User: The target is a PASTA domain-containing protein from Streptomycetaceae: MAVLPAQMSNSGGRWHLYVPLLNVPVSLWPAHEWPPAAPVPTLAERERVLDALGYSIPAQDEWSWTEDSDIPGNPATRVRLIATVTVRPVAGGTR

The starting binder is a nanobody: QVQLVESGGGLVQAGGSLRLSCAASGSTDIIEVTGWYRQAPGKQRELVAAILRAGVTKYADSVKGRFTISRGNAKNTVYLQMNSLSVEDTAVYYCAAWLLEDDDEGERSPLYSYWGQGTQVTVSS

The two are predicted to dock like this:
């Protein structure tokens, strides 16, 4: 199974979507960043970005949202929202 | 600034188990991925396991089914449970964190990894 996690979070006032390739230098990870103060990307926008990065979401998977405290372990800090989804390489097929 | 401190390494017989801990302190809000890497003498450092901030995990093929990465309830500590150890698992194990830096250098680059000093795991036959 050639499935990978993709994660989307807001940091520094921008939404970031990235696919961690943990055996590859961080600078080479597929990533996209929206402009400052942009709203939460729509489902269609996320899929278009992933497709441009060479990935697709398997039909049975959906985005999952997780809440965390901005400082982990300190519940008095602001909420950080983080989204994840399973992706599969589009161009990485067996052909 | 983030500091990572590993613990739990040691000597263990083949087939045995160890649990490594990585405690993070400092500006832990910027950590998005935490991972374990290992380096045996004369070899390149390699990924063992990683956990994303949202809890999703990824493993190297060589350790799947034997090792489990998890995050503690306090969320500042990441564990690596290592079962069914073999001599080939002998290495220095490093905790690493991947960050989204958002302002100090004027760059929003996921370019940083912070590394612990390492903990030795030795598996004897």
């Amino acid at each position: 199974m050639a499935v990978l996690p993709a994660q989307m979070s807001n940091s520094g006032g921008r939404w970031h979507l990235y696919v961690p390739l943990l055996n590859v230098p961080v600078s080479l990870w597929p990533a996209h960043e929206w402009p400052p103060a942009a709203p939460v990307p729509t489902l269609a926008e996320r899929e278009r970005v992933l497709d441009a990065l060479g990935y697709s979401i398997p039909a049975q998977d959906e985005w999952s949202w997780t809440e965390d405290s901005d400082i982990p372990g300190n519940p008095a800090t602001r909420v950080r929202l983080i989204a994840t989804v399973t992706v599969r390489p589009v161009a990485g097929g067996t052909r | 600034q983030v500091q990572l401190v590993e613990s739990g390494g040691g000597l263990v017989q083949a087939g045995g188990s160890l649990r490594l801990s990585c405690a993070a302190s400092g500006s832990t809000d910027i950590i998005e991925v935490t991972g374990w890497y290992r380096q045996a003498p004369g070899k390149q450092r390699e990924l063992v396991a990683a956990i994303l901030r949202a809890g999703v995990t990824k493993y190297a093929d060589s350790v799947k089914g034997r090792f489990t990465i998890s995050r503690g309830n306090a969320k500042n500590t990441v564990y690596l449970q290592m079962n069914s150890l073999s001599v080939e698992d002998t290495a220095v194990y490093y905790c690493a964190a991947w960050l989204l830096e958002d302002d100090d250098e004027g760059e929003r680059s996921p370019l940083y990894s912070y590394w612990g000093q390492g903990t030795q795991v030795t598996v004897s036959s």

Where do they meet?

Model: The nanobody covers target strands bearing Gln7, Tyr18, Asp68 and Arg80, along with loop residues Leu22 and Trp29 and helical Val26. All structures and binding effects here are computed, not measured. Numbering runs sequentially along each chain, without an antibody scheme.

User: What happens with binder mutations aspartate 29 to glutamate and arginine 53 to proline?

Model: The design ranks far worse than the start, which remains the incumbent. Originally, Asp29 in CDR1 hydrogen-bonds through its backbone to target Arg80, and Arg53 in CDR2 forms a salt bridge with target Asp68. The variant cannot be placed reliably, and neither mutation can be blamed alone.

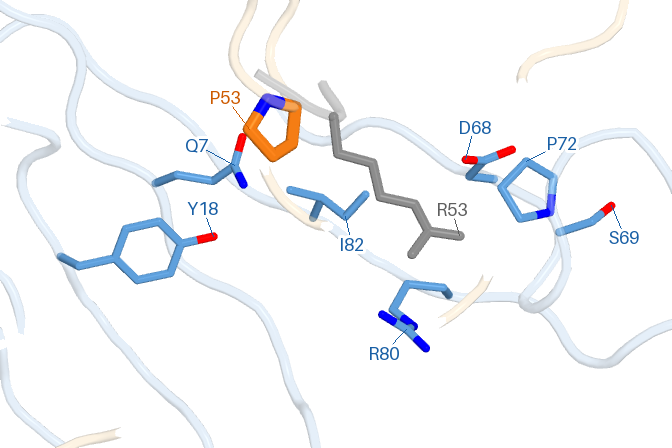
Arginine 53 to proline, overlaid on the earlier pose near target Asp68, with the old side chain gray, the new orange and target residues blue. Dashes in these pictures mark polar contacts in a single prediction; the description keeps to bonds found in a majority of the models.

User: And valine 56 to methionine?

Model: It is predicted to weaken binding. Either side chain at this CDR2 position rests against target Pro5 and Thr84, but the binder loses hydrogen bonds to target Gln7 and Ser9, suggesting that the longer methionine disturbs the fit.

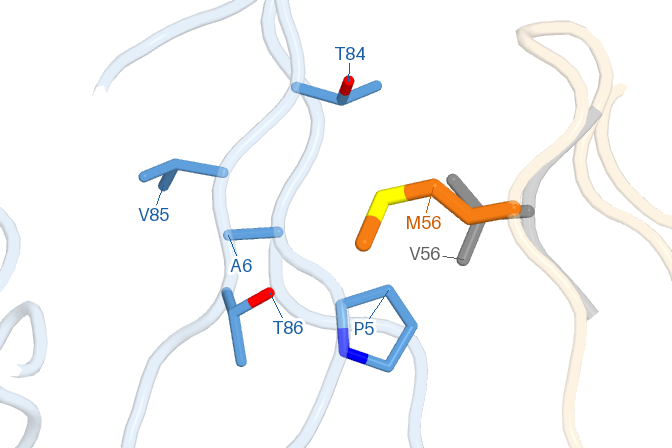
Valine 56 to methionine, beside target Pro5 and Thr84.

User: What about isoleucine 30 to arginine?

Model: A large predicted gain makes this the incumbent. Isoleucine, in CDR1, has no lasting target contact, and arginine only grazes target Ser11 and Gly12. Binder Leu111 picks up packing against target Tyr18, but the contacts do not fully explain so large an effect.

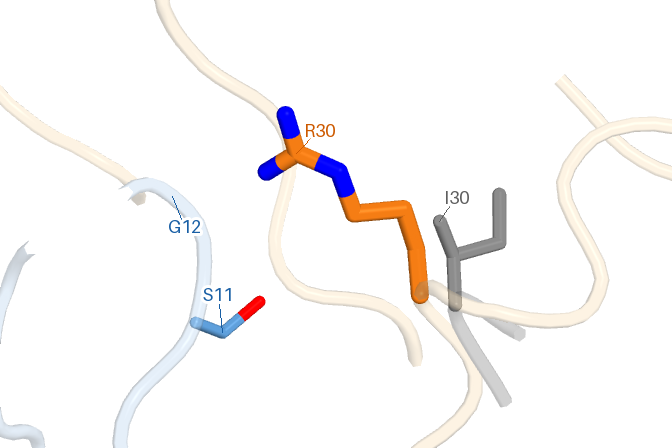
Isoleucine 30 to arginine, near target Ser11 and Gly12.

User: Alanine 54 to glycine?

Model: This scores far below the incumbent. The CDR2 backbone keeps its hydrogen bond to target Gln7, but removing the methyl group ends the packing against target Ile82. Glycine may also loosen the loop.

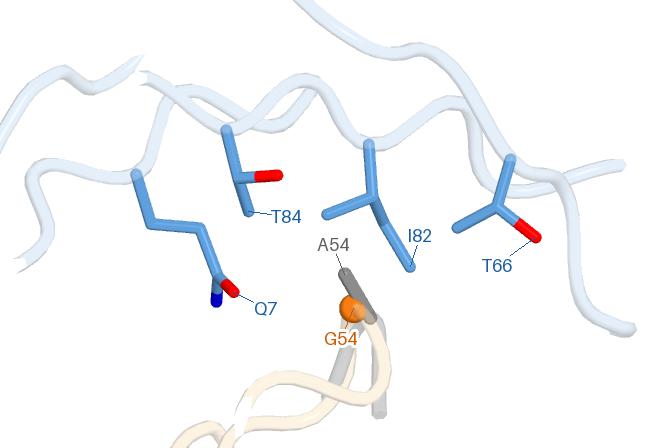
Alanine 54 to glycine, with target Gln7 and Ile82.

User: How does arginine 53 to glycine fare?

Model: It is predicted to weaken binding greatly. The salt bridge to target Asp68 disappears, as do hydrogen bonds to the backbone of target Ser69 and Asp70. Arginine's reach and charge seem to suit this acidic stretch, despite the target's positive Arg80 nearby.

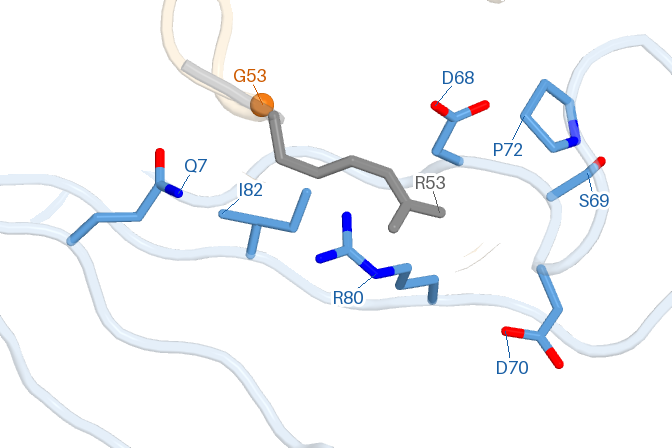
Arginine 53 to glycine, facing target Asp68, Ser69 and Asp70.

User: Valine 56 to leucine, with leucine 100 to aspartate?

Model: Together they bring a large predicted loss. Leu56 keeps target Pro5 but loses Thr84. In CDR3, Leu100 lies against target Ser11 and His16, whereas aspartate merely brushes Ser11. Either loss of packing could matter.

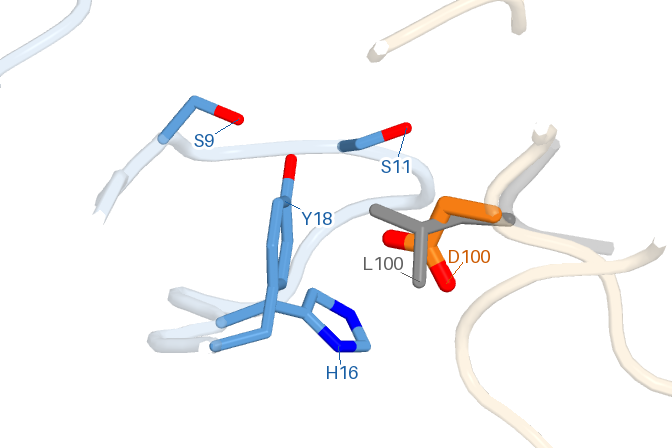
Leucine 100 to aspartate, near target Ser11 and His16.

User: Glutamate 32 to arginine, with leucine 100 to isoleucine?

Model: This design ranks far worse and has no trustworthy pose. In the incumbent, Glu32 in CDR1 hydrogen-bonds to target Gln7, Ser9 and Tyr18 and pairs with target Arg80. Reversing its charge plausibly breaks that network, though the two mutations are not separated.

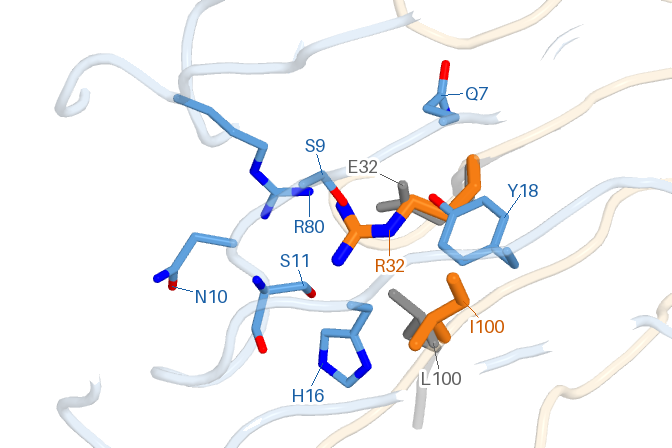
Glutamate 32 to arginine and leucine 100 to isoleucine, overlaid on the earlier pose near target His16, Tyr18 and Arg80.

User: Tryptophan 98 to tyrosine, with serine 113 to aspartate?

Model: The pair is predicted to strengthen binding and joins Arg30 in the incumbent. Both sit in CDR3. Tyr98 retains tryptophan's contacts with target Val26 and Trp29 but not Leu22, while Asp113 settles against target Val26, which serine hardly reaches. The backbone of binder Leu47 also gains a hydrogen bond to target Asn23. The fit may be closer, but neither mutation earns the credit alone.

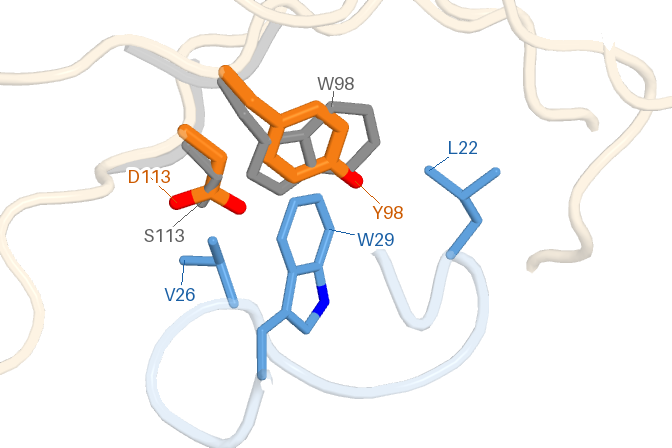
Tryptophan 98 to tyrosine and serine 113 to aspartate, with target Leu22, Val26 and Trp29.

User: What does valine 33 to isoleucine do?

Model: It scores about level, so the incumbent stays. This CDR1 residue goes from glancing contacts to packing against target Pro20, Leu22 and Trp29, yet the added hydrophobic contact brings no clear benefit.

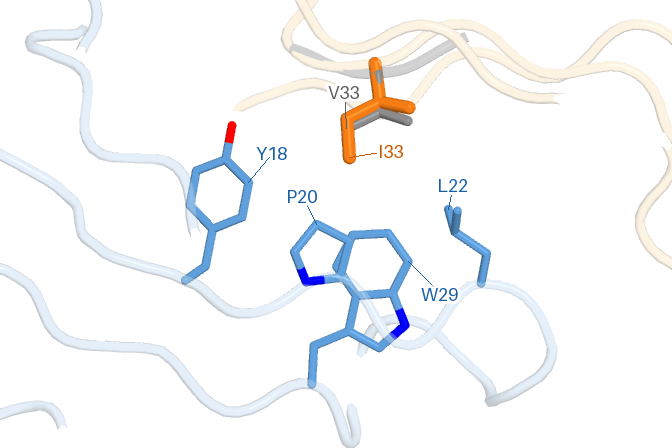
Valine 33 to isoleucine, among target Pro20, Leu22 and Trp29.

User: And leucine 100 to valine?

Model: The mutation is predicted to be harmless, but is not kept. Valine still reaches target Ser11 and His16, so a shorter nonpolar side chain apparently suffices.

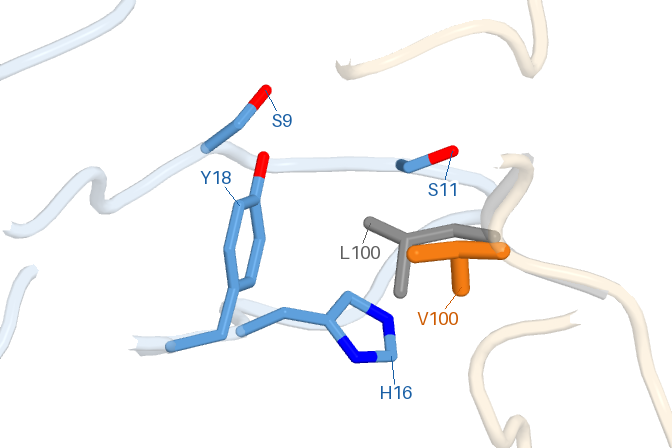
Leucine 100 to valine, beside target Ser11 and His16.

User: Alanine 50 to isoleucine?

Model: That is a large predicted loss. Alanine, in CDR2, sits against target Leu22, while isoleucine only skims target Pro20. Framework Tyr37 also loses its hydrogen bond to the Leu22 backbone, as though the extra bulk pushes that target loop away.

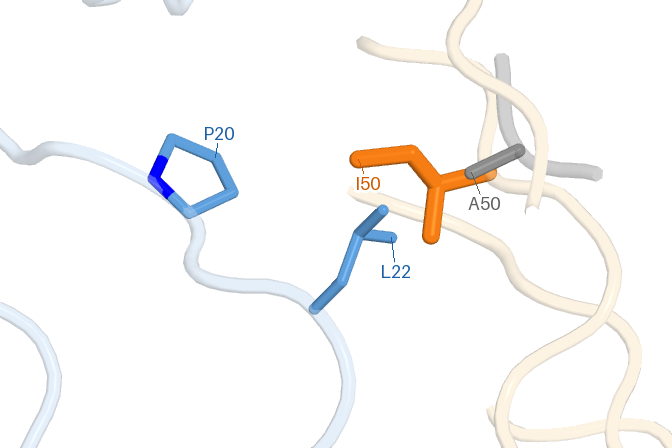
Alanine 50 to isoleucine, near target Pro20 and Leu22.

User: Threonine 28 to tyrosine, with leucine 100 to glutamine?

Model: The ranking is essentially unchanged, and the incumbent holds. Tyr28 in CDR1 firms up a faint contact with target Pro72. Gln100 gives up packing against target Ser11 but adds a hydrogen bond to His16. Binder Arg53 loses its bond to target Asp70, so gains and losses may cancel.

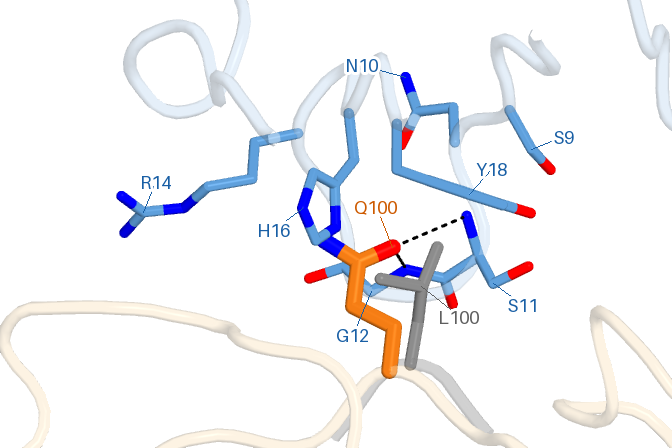
Leucine 100 to glutamine, with target Ser11 and His16.

User: How about aspartate 113 to tryptophan?

Model: It is predicted to be very harmful. Tryptophan touches target Trp29 as well as Val26, but binder Leu111 comes off target Tyr18. The large ring may shift CDR3 at the expense of a more useful contact.

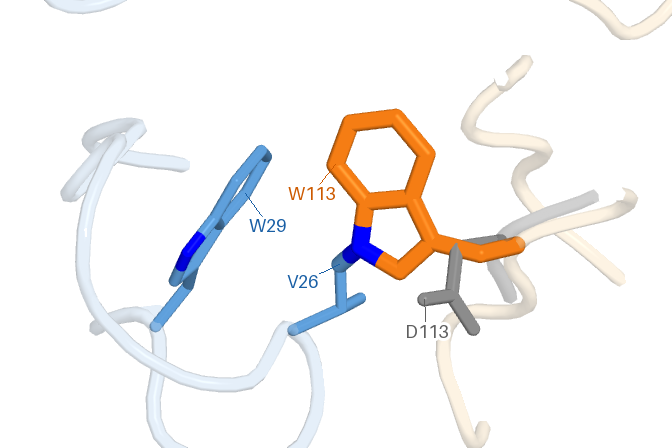
Aspartate 113 to tryptophan, beside target Val26 and Trp29.

User: Aspartate 102 to tyrosine?

Model: It is predicted to be neutral and is not carried forward. Aspartate, in CDR3, scarcely meets target Gly12, whereas tyrosine hydrogen-bonds to target Ser11 and Gly12 and leans on Arg14. Those bonds may simply replace bonds to water.

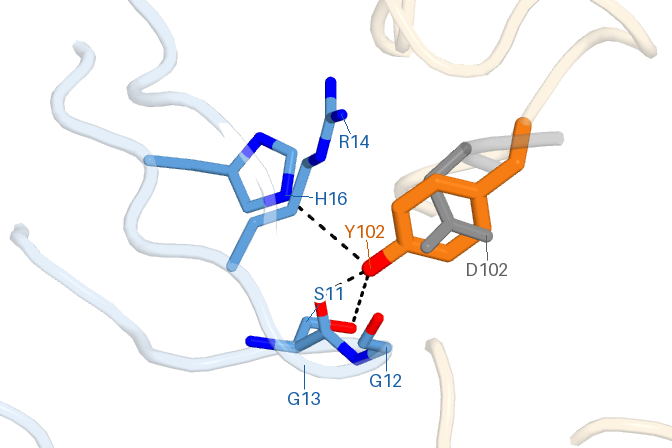
Aspartate 102 to tyrosine, near target Ser11, Gly12 and Arg14.

User: Alanine 54 to tyrosine, with leucine 100 to glutamine?

Model: This design scores far below the incumbent. Tyr54 presses against target Gln7, Thr66 and Ile82, but its backbone bond to Gln7 is gone, and binder Glu32 loses bonds to target Gln7 and Ser9. Gln100 still contacts target His16 and is tolerated alongside Tyr28, so crowding at 54 is the likelier cause.

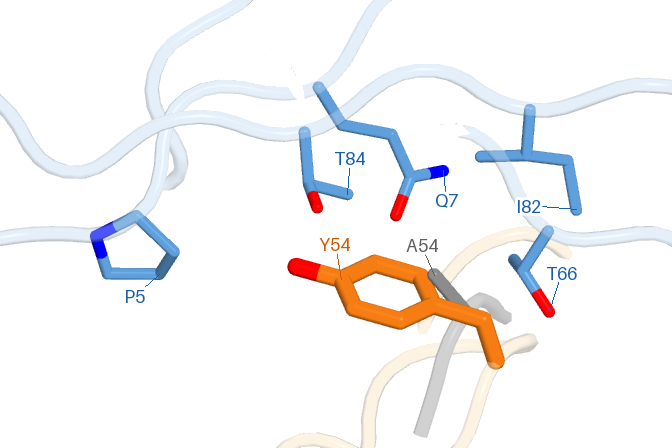
Alanine 54 to tyrosine, among target Gln7, Thr66 and Ile82.

User: What follows from leucine 111 to asparagine?

Model: Predicted binding weakens sharply. Leucine in CDR3 lies against target Tyr18, while asparagine finds no stable partner. That aromatic ring appears to favor a hydrophobic neighbor.

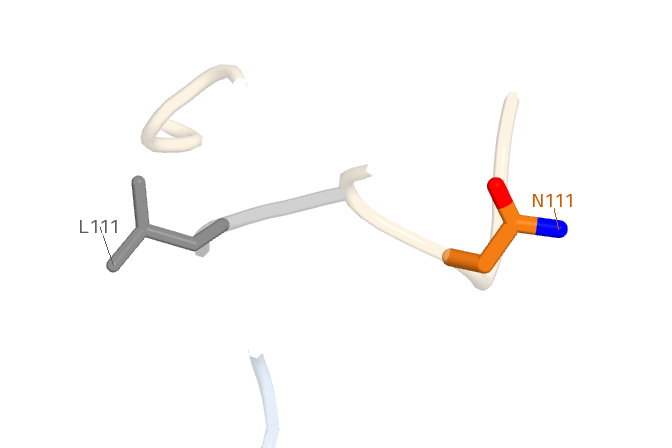
Leucine 111 to asparagine, with the old binder overlaid on the new pose and no target residue close enough to draw.

User: Alanine 54 to serine, with aspartate 102 to leucine?

Model: They rank about even with the incumbent, which stays. Serine preserves alanine's contacts with target Gln7 and Ile82 and adds a hydrogen bond to Gln7, so it seems small enough to fit. Leu102 makes no persistent contact.

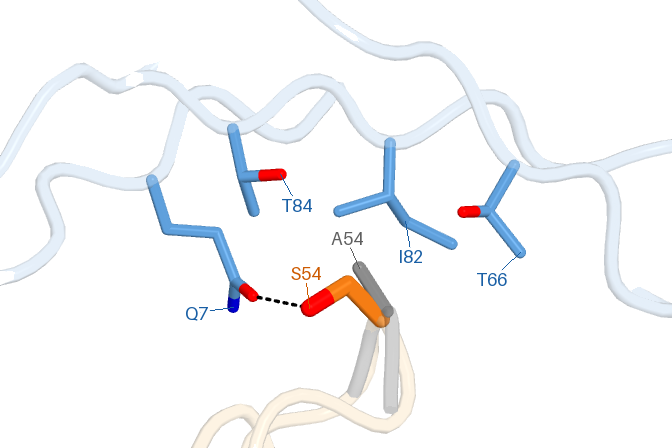
Alanine 54 to serine, beside target Gln7 and Ile82.

User: Leucine 52 to glutamine?

Model: The predicted loss is large. Leucine in CDR2 rests on target Pro5 and Gln7. Glutamine hydrogen-bonds to both, but binder Glu32 loses bonds to target Gln7 and Ser9. A new polar group may disrupt the existing network.

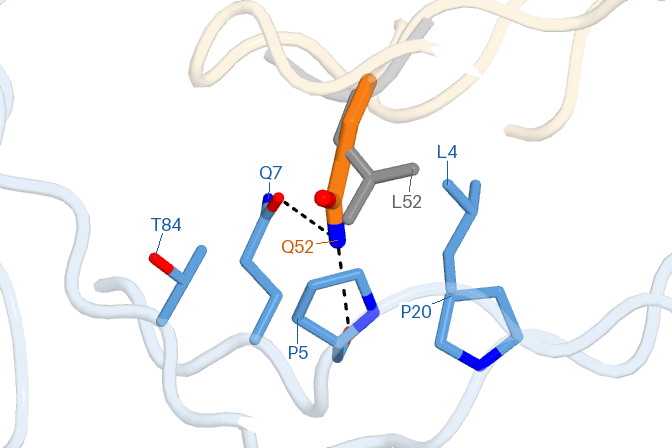
Leucine 52 to glutamine, with target Leu4, Pro5 and Gln7.

User: And alanine 50 to serine?

Model: It is predicted to be harmless, without displacing the incumbent. Contact with target Leu22 becomes faint, while binder Tyr98 now reaches that residue. Given the isoleucine result, small size seems to be what matters here.

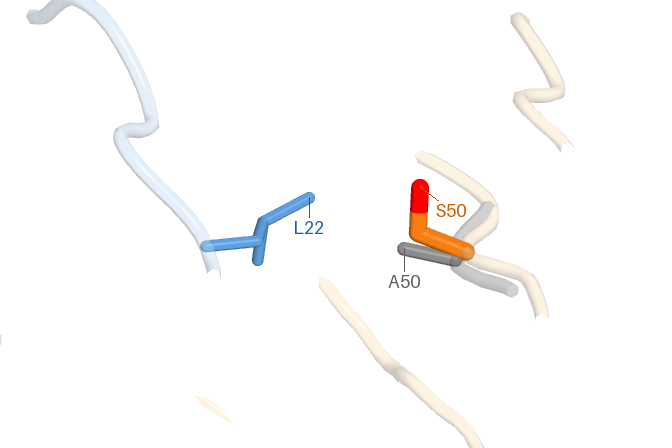
Alanine 50 to serine, near target Leu22.

User: Which design is best overall?

Model: The one combining isoleucine 30 to arginine, tryptophan 98 to tyrosine and serine 113 to aspartate. It ranks far better than the start and has a confidently predicted interface: QVQLVESGGGLVQAGGSLRLSCAASGSTDRIEVTGWYRQAPGKQRELVAAILRAGVTKYADSVKGRFTISRGNAKNTVYLQMNSLSVEDTAVYYCAAYLLEDDDEGERSPLYDYWGQGTQVTVSS

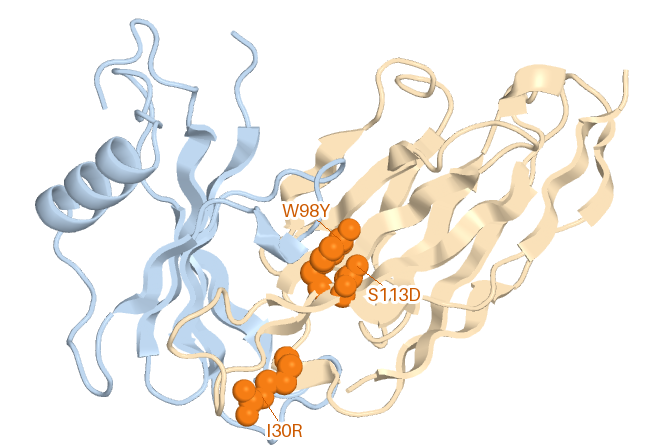
The final complex, with the target pale blue, the binder pale orange and side chains that differ from the start as orange spheres.

User: What does this target want from a binder?

Model: The predictions favor complementary charges: Arg53 facing target Asp68, and probably Glu32 linking target Arg80, Gln7, Ser9 and Tyr18. Around these they favor nonpolar packing, with Leu52 and Val56 on target Pro5 and Leu111 on target Tyr18. Arg30 is preferred for unclear reasons, and Tyr98 and Asp113 are favored as a pair near target Val26.

Binder positions 50 and 54 suit alanine or serine, while 33, 100 and 102 allow some variety. The predictions argue against extra bulk at 50, 54, 56 or 113, glycine at 53 or 54, and polar amides at 52 or 111. Added contacts seem to be worth little if they disturb those already in place.